# Interface mutations in a minibinder against an anticodon binding domain-containing protein

The starting design is a 77-residue minibinder that sets two helices against its target, an anticodon binding domain-containing protein from Fibrobacteraceae. All structures and binding effects described here are computed, not measured.

Target sequence: MGDFPLWLAPVQARVLPISEKFVDYAHKVERELVNAGVRVEVDESNEKLGYKIRQCELQRVPYKIIVGEKEQAEGVIAVNKRKEGDKGQMTVADFLKMTEEDRKVIR

Starting design: NNGTPEGRRERERERQRYNNASHFIRIVARNYPDYESPRAALEDLESMLAVYEDVLERYPELARMYERLKEFLRRLQ

Backbone model:
């Protein structure tokens, strides 16, 4: 049994603040994604980043969005795609464009 | 080299595990200042890479990156 295609995934992306310091920014990112129709969660638990990443992998979340000081300061996000790895830093707008085709129900 | 369907699936799983371990090492290397302390970053690194001991044994270059990063973080403590 394979992974969900993006358009079908219950949670399409999870925002992972590196520490509690970045939780407010993570929710700002969440709001932008929700407004664009993305099913997204913020992991605001007091767990270490590695644990949060491991949970995303176990739960087969398609996109991990990591935010720390540099992301907050520059208004960007660090994106990792399940099975493909690091997609680099980008804006939320860039992320929406990059994922546009896969987010459509009919391709 | 194993060209069977079973061999191809095994190589794909191994590549994914390598990518996961390598990615996390790089995440910590780039983002350690965002942790509460160098010790917290080291603990996170060690805890996560414990899942990938098989990968570290198989890929000496990755193991060296891991050890160098651990030593770096220890010195910051």
């Amino acid at each position: 049994m394979g992974d969900f295609p993006l358009w079908l995934a219950p949670v399409q992306a999870r925002v992972l603040p590196i520490s509690e310091k970045f939780v407010d920014y993570a929710h700002k990112v969440e709001r932008e994604l929700v407004n664009a129709g993305v099913r997204v969660e913020v992991d605001e638990s007091n767990e270490k980043l590695g644990y949060k990443i491991r949970q995303c992998e176990l739960q087969r979340v398609p996109y991990k969005i990591i935010v720390g000081e540099k992301e907050q300061a520059e208004g960007v996000i660090a994106v990792n795609k399940r099975k493909e790895g690091d997609k680099g830093q980008m804006t939320v707008a860039d992320f929406l464009k990059m994922t546009e085709e896969d987010r459509k129900v009919i391709r | 080299n194993n060209g069977t369907p079973e061999g191809r699936r095994e190589r794909e799983r191994e590549r994914q595990r390598y990518n996961n371990a390598s990615h996390f090492i790089r995440i910590v290397a780039r983002n350690y200042p965002d942790y509460e302390s160098p010790r917290a970053a080291l603990e996170d690194l060690e805890s996560m890479l414990a899942v990938y001991e098989d990968v570290l044994e198989r890929y000496p270059e990755l193991a060296r990156m891991y050890e160098r990063l651990k030593e770096f973080l220890r010195r910051l403590q």

On binder helix 1, Gln16 lies against target Lys83, His23 against Asn80 and Asp86, and Phe24 against Gly50 and Ile53. Further along, binder Ile27 meets target Ile66, while binder Asn31, Asp34 and the loop residue Tyr35 gather around target Ile18. On helix 2, Glu43 forms a salt bridge with target Lys48, Asp44 hydrogen-bonds to the backbone of target Gly50, and Met48 rests on target Gly50 and Ile53.

Each trial applies one mutation to the current lead, which is initially the starting design.

## 1. Gln16 to Glu

Binder Gln16, on helix 1, rests against Lys83 in a target loop. According to the prediction, Gln16 to Glu makes the binder better at holding the target, and the mutation is carried forward. Glu16 keeps the contact, and binder Tyr52 gains a hydrogen bond to target Glu57. A negative charge probably suits the neighboring lysine.

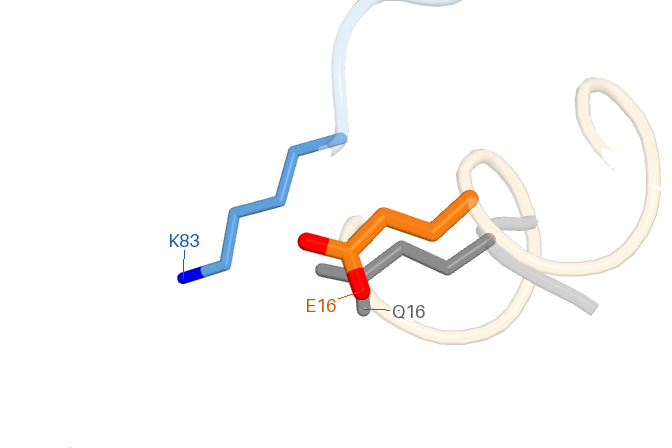
Gln16 to Glu beside target Lys83, with the old side chain gray, the new one orange and the target blue. Throughout, dashed lines are the polar contacts of just the one model drawn; the text counts only contacts that most of the models share.

## 2. Phe24 to Leu

Binder Phe24, on helix 1, covers Leu49, Gly50 and Ile53 of a target helix. Relative to the current lead, Phe24 to Leu greatly weakens the predicted association and is dropped. Leucine reaches only Ile53, and among other shifts binder Met48 loses its own contact with that residue. The broad aromatic ring seems to fill this patch more completely.

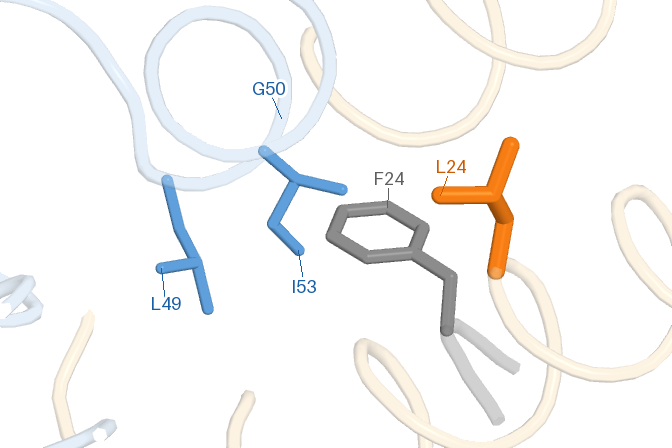
Phe24 to Leu with target Leu49, Gly50 and Ile53.

## 3. Asp44 to Leu

Binder Asp44, on helix 2, touches target Lys48 and hydrogen-bonds to the backbone of Leu49 and Gly50. With Asp44 to Leu, the modelled hold on the target is far looser, so the lead stands. The variant has no reliable placement. A likely cause is that leucine cannot accept hydrogen bonds from the backbone amides exposed where the target helix begins.

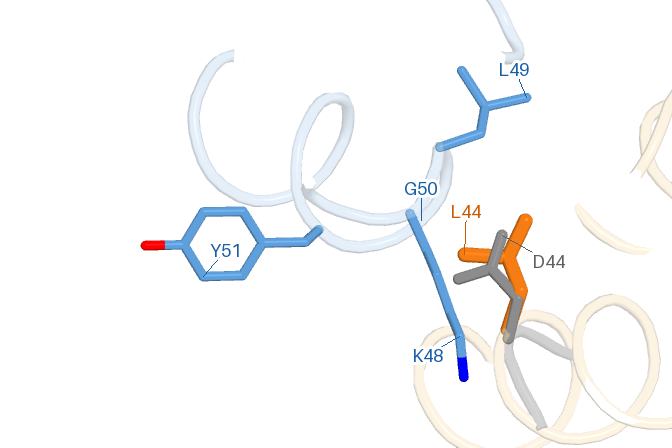
Asp44 to Leu, overlaid on the earlier design's pose, with target Lys48, Leu49, Gly50 and Tyr51.

## 4. Asp44 to Thr

Threonine puts a small polar side chain where binder Asp44 bonds to the target backbone. For this variant, binding is expected to be much weaker than the current lead's, and aspartate stays. No dependable bound arrangement emerges. A neutral hydroxyl is apparently no substitute for the carboxylate.

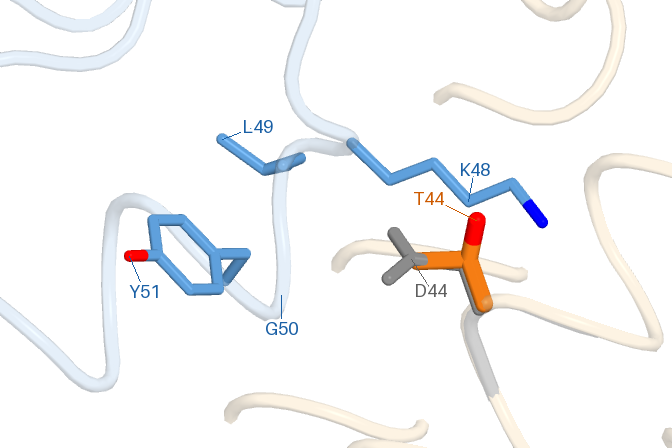
Asp44 to Thr, overlaid on the earlier pose, with target Lys48 through Tyr51.

## 5. Ala40 to Lys

Binder Ala40, on helix 2, only grazes target Lys48. The Ala40 to Lys variant is predicted to perform worse than the current lead and is set aside. Lys40 finds no lasting contact. Elsewhere, binder Tyr52 loses its bond to target Glu57, binder Glu16 sits near that like-charged residue, and binder Arg30 pairs with target Asp86. Repulsion between Lys40 and target Lys48 may shift the interface.

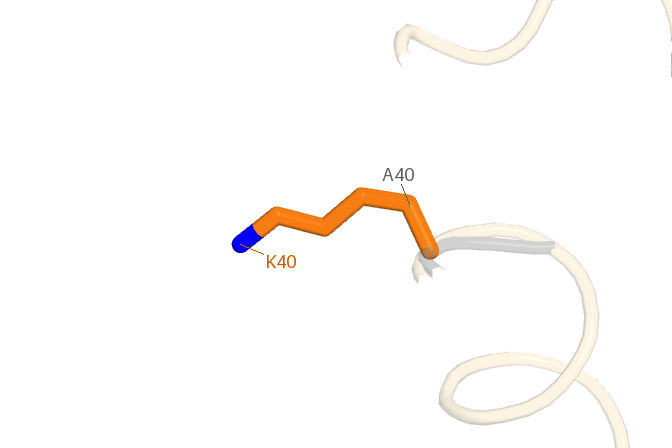
Ala40 to Lys, with no target residue near enough to be drawn.

## 6. Asp44 to Phe

Phenylalanine brings an aromatic ring to where binder Asp44 meets target Lys48, Leu49 and Gly50. The result is a large loss of predicted affinity, leaving the lead unchanged. The binder's position becomes uncertain. The ring cannot make aspartate's hydrogen bonds and may also crowd the target backbone.

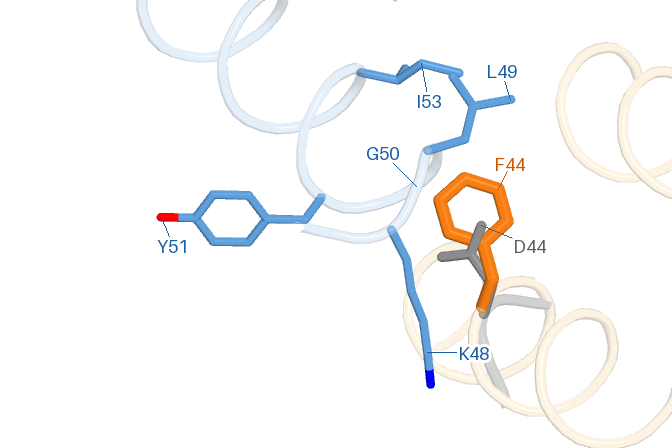
Asp44 to Phe, overlaid on the earlier pose, with target Lys48 through Tyr51 and Ile53.

## 7. Phe24 to Arg

Arginine replaces binder Phe24 over target Leu49, Gly50 and Ile53. According to the prediction, this makes the binder far worse at holding the target, so phenylalanine is retained. The complex cannot be modelled with confidence. A flexible, charged side chain is probably a poor match for a nonpolar patch that suits a flat ring.

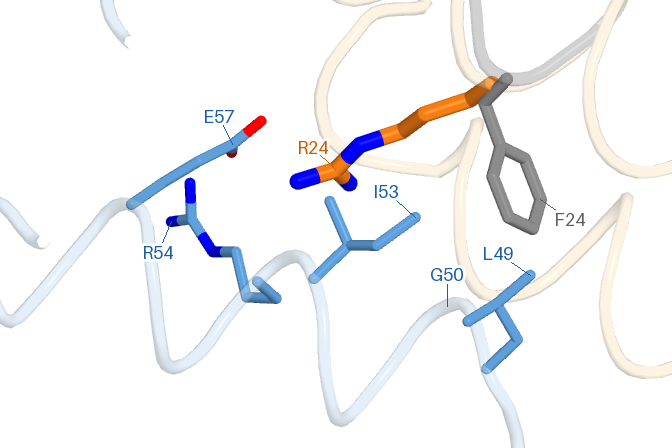
Phe24 to Arg, overlaid on the earlier pose, with target Leu49, Gly50, Ile53, Arg54 and Glu57.

## 8. Asp44 to Gln

Glutamine offers an amide in place of the binder Asp44 carboxylate, which bonds to target Leu49 and Gly50. Relative to the current lead, the mutation sharply weakens the computed association and is not kept. Its contacts cannot be reliably assigned. Glutamine can accept hydrogen bonds, which suggests that aspartate's charge or shorter reach also matters.

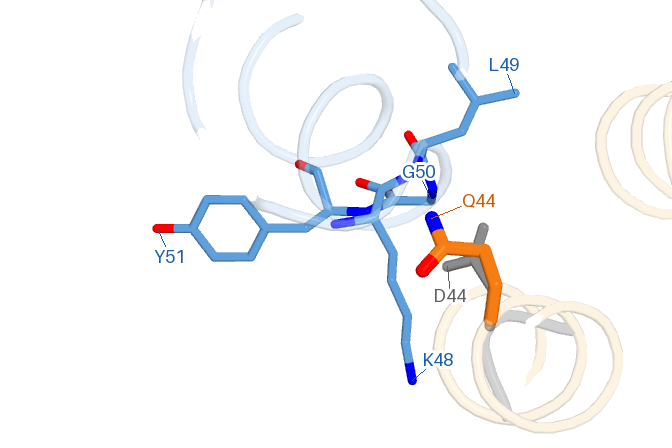
Asp44 to Gln, overlaid on the earlier pose, with target Lys48 through Tyr51.

## 9. Glu16 to His

Binder Glu16 lies against target Lys83. With Glu16 to His, the predicted hold is looser, and glutamate remains. Histidine touches the same lysine, so contacts alone do not explain the difference. Loss of the negative charge is a plausible cause.

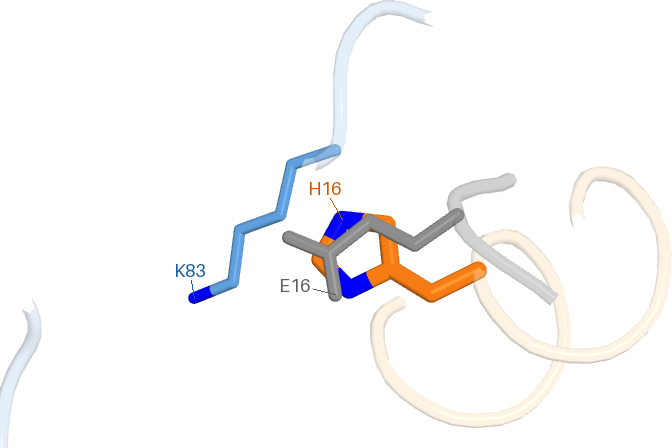
Glu16 to His beside target Lys83.

## 10. Asp44 to Trp

Tryptophan places the largest side chain where binder Asp44 sits against target Lys48 and the adjoining backbone. Binding is expected to be far weaker than for the current lead, which stays in place. No trustworthy pose is found. As with the other replacements here, the missing carboxylate is the likely problem, perhaps compounded by bulk.

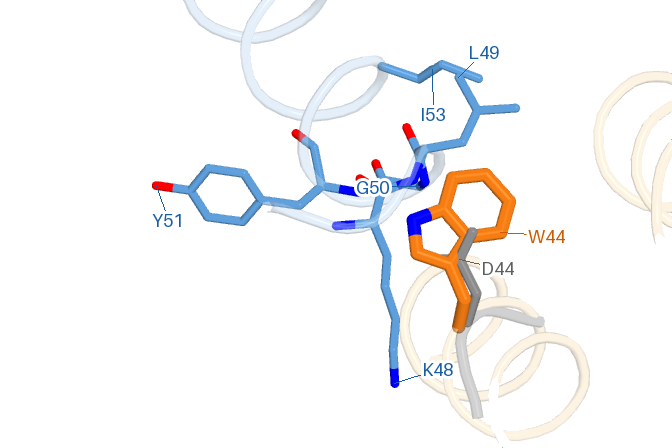
Asp44 to Trp, overlaid on the earlier pose, with target Lys48 through Tyr51 and Ile53.

## 11. Arg30 to Tyr

Binder Arg30, on helix 1, forms a salt bridge with target Glu71 while lying near the like-charged Lys70. In the model, the Arg30 to Tyr variant performs much worse than the current lead and is discarded. Tyr30 leans on Lys70 and makes a backbone hydrogen bond to it. These contacts apparently fail to make up for the lost salt bridge.

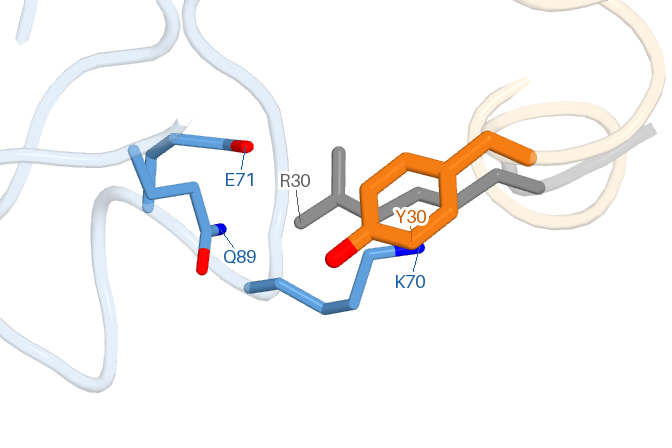
Arg30 to Tyr with target Lys70, Glu71 and Gln89.

## 12. Asn19 to Ile

Binder Asn19, on helix 1, makes only marginal contact with target Lys83. Asn19 to Ile brings a gain in predicted affinity and joins the lead. Ile19 settles against target Glu84, and binder Arg15 gains a hydrogen bond to the backbone of target Lys83. The branched nonpolar side chain probably fits against the carbon-rich parts of these charged residues.

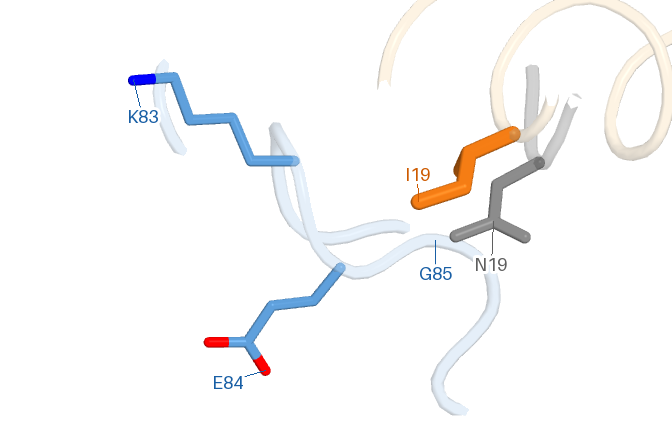
Asn19 to Ile with target Lys83, Glu84 and Gly85.

## 13. Met48 to Arg

Binder Met48, on helix 2, lies across target Gly50, Ile53 and Arg54. According to the prediction, Met48 to Arg makes the binder much worse at holding the target, and methionine is kept. The variant has no well-defined placement. Arginine would likely bring charge into a nonpolar contact and be repelled by Arg54.

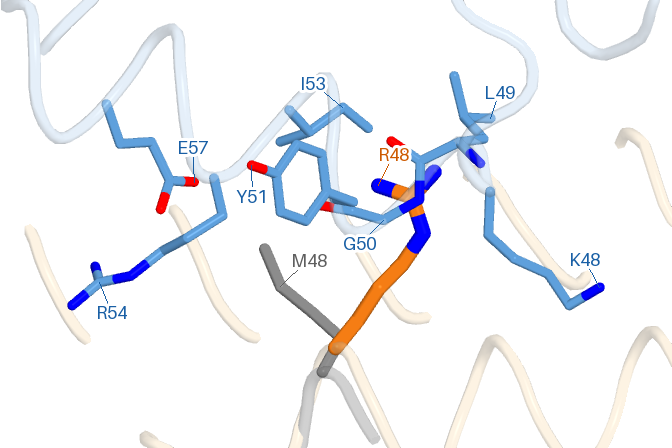
Met48 to Arg, overlaid on the earlier pose, with target residues including Gly50, Ile53 and Arg54.

## 14. Asp34 to Pro

Binder Asp34, at the end of helix 1, contacts target Ile18, Phe22, Gly68 and Glu69, and hydrogen-bonds to the Glu69 backbone. Relative to the current lead, Asp34 to Pro severely weakens the predicted association and is rejected. The bound geometry is uncertain. Proline may distort the helix, remove the hydrogen bond, or both.

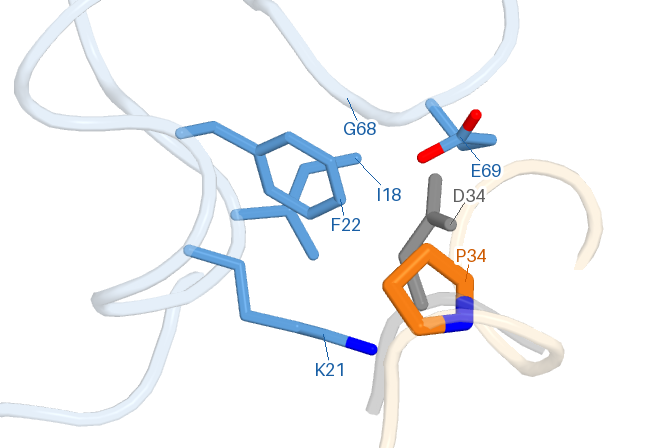
Asp34 to Pro, overlaid on the earlier pose, with target Ile18, Lys21, Phe22, Gly68 and Glu69.

## 15. His23 to Ser

Binder His23, on helix 1, touches and hydrogen-bonds to Asn80 in a target strand. With His23 to Ser, the computed hold is tighter, and the variant becomes the current lead. Serine merely brushes target Asn80, Gly85 and Asp86, but binder Ile19 now reaches target Lys83 and binder Ile27 reaches target Ile53. Binder Arg30 trades target Glu71 for Asp86 and escapes the charge of Lys70, while binder Arg15 loses its hydrogen bond. The smaller residue may let its neighbors seat better.

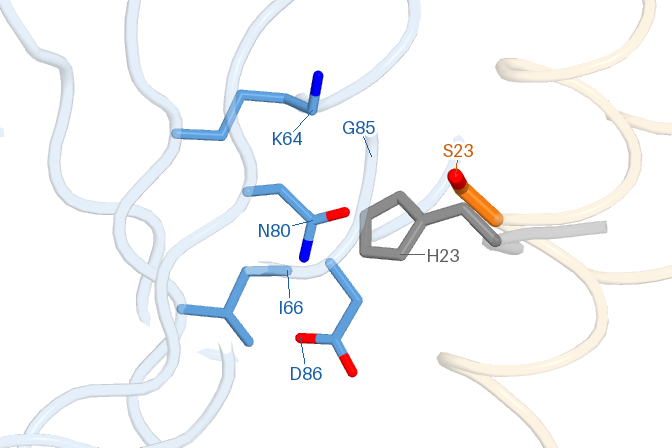
His23 to Ser with target Lys64, Ile66, Asn80, Gly85 and Asp86.

## 16. Glu16 to Trp

Binder Glu16 now forms a salt bridge with target Arg82 as well as touching Lys83. For the Glu16 to Trp variant, binding is expected to be weaker than the current lead's, so glutamate stays. Tryptophan keeps only Lys83, and binder Asn20, Ile27 and Tyr52 lose contacts with target Glu57, Ile53 and Arg54, respectively. This basic loop again appears to prefer an acidic partner.

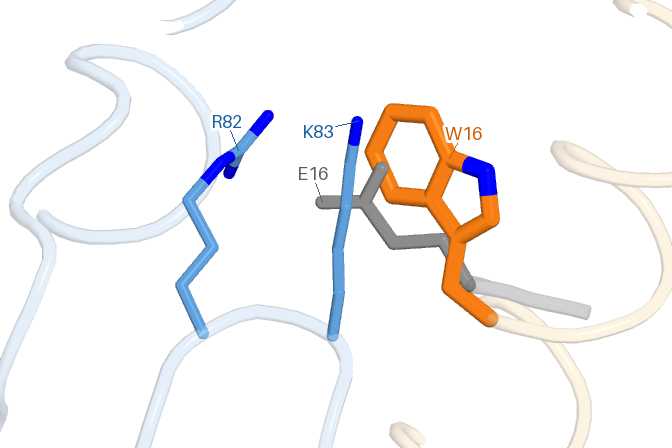
Glu16 to Trp with target Arg82 and Lys83.

## 17. Ile19 to Trp

Binder Ile19 rests on target Lys83 and Glu84. The Ile19 to Trp variant is predicted to perform worse than the current lead and is not adopted. Tryptophan contacts only Glu84, and binder Met48 loses touch with target Gly50. The bulky ring probably fits less snugly than isoleucine.

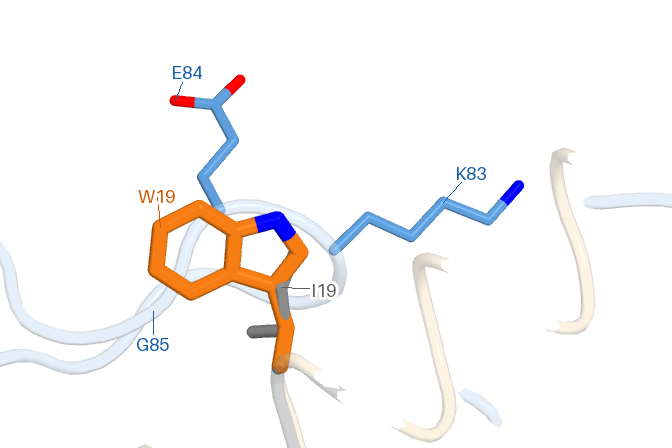
Ile19 to Trp with target Lys83, Glu84 and Gly85.

## The final design and what the target asks of a binder

The best design in the series carries Gln16 to Glu, Asn19 to Ile and His23 to Ser. It is predicted to bind far better than the starting design, with a confidently modelled interface.

Final design: NNGTPEGRRERERERERYINASSFIRIVARNYPDYESPRAALEDLESMLAVYEDVLERYPELARMYERLKEFLRRLQ

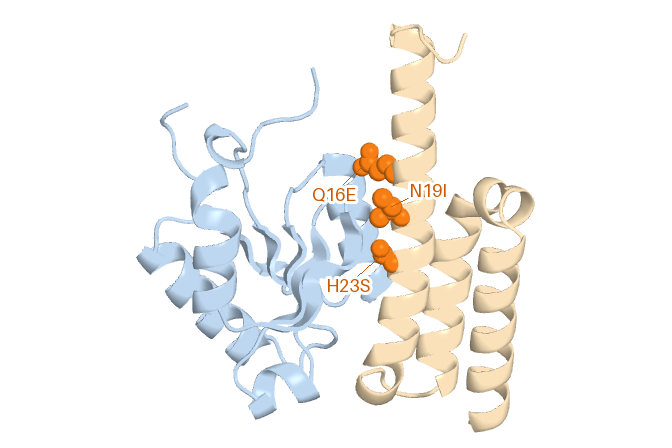
The whole final complex, with the target pale blue, the binder pale orange and the side chains that differ from the start as orange spheres.

The predictions favor a binder anchored on the target helix that begins at Leu49. Binder position 44 calls for aspartate, whose short, charged side chain bonds to the backbone beside target Lys48. Binder Phe24 and Met48 supply an aromatic ring and a flexible nonpolar chain over target Gly50 and Ile53. Toward the end of helix 1, the predictions favor keeping Arg30 near the target's acidic residues and Asp34 against the backbone of target Glu69.

Earlier on that binder helix, they favor glutamate at 16 facing target Arg82 and Lys83, a compact nonpolar residue at 19, and a small one at 23, even at the cost of a hydrogen bond.

The largest predicted penalties come from replacing binder Asp44 with neutral side chains, putting leucine at 24, arginine at 24 or 48, tyrosine at 30, or proline at 34. Lysine at 40, histidine or tryptophan at 16, and tryptophan at 19 are less damaging in the model but also best avoided.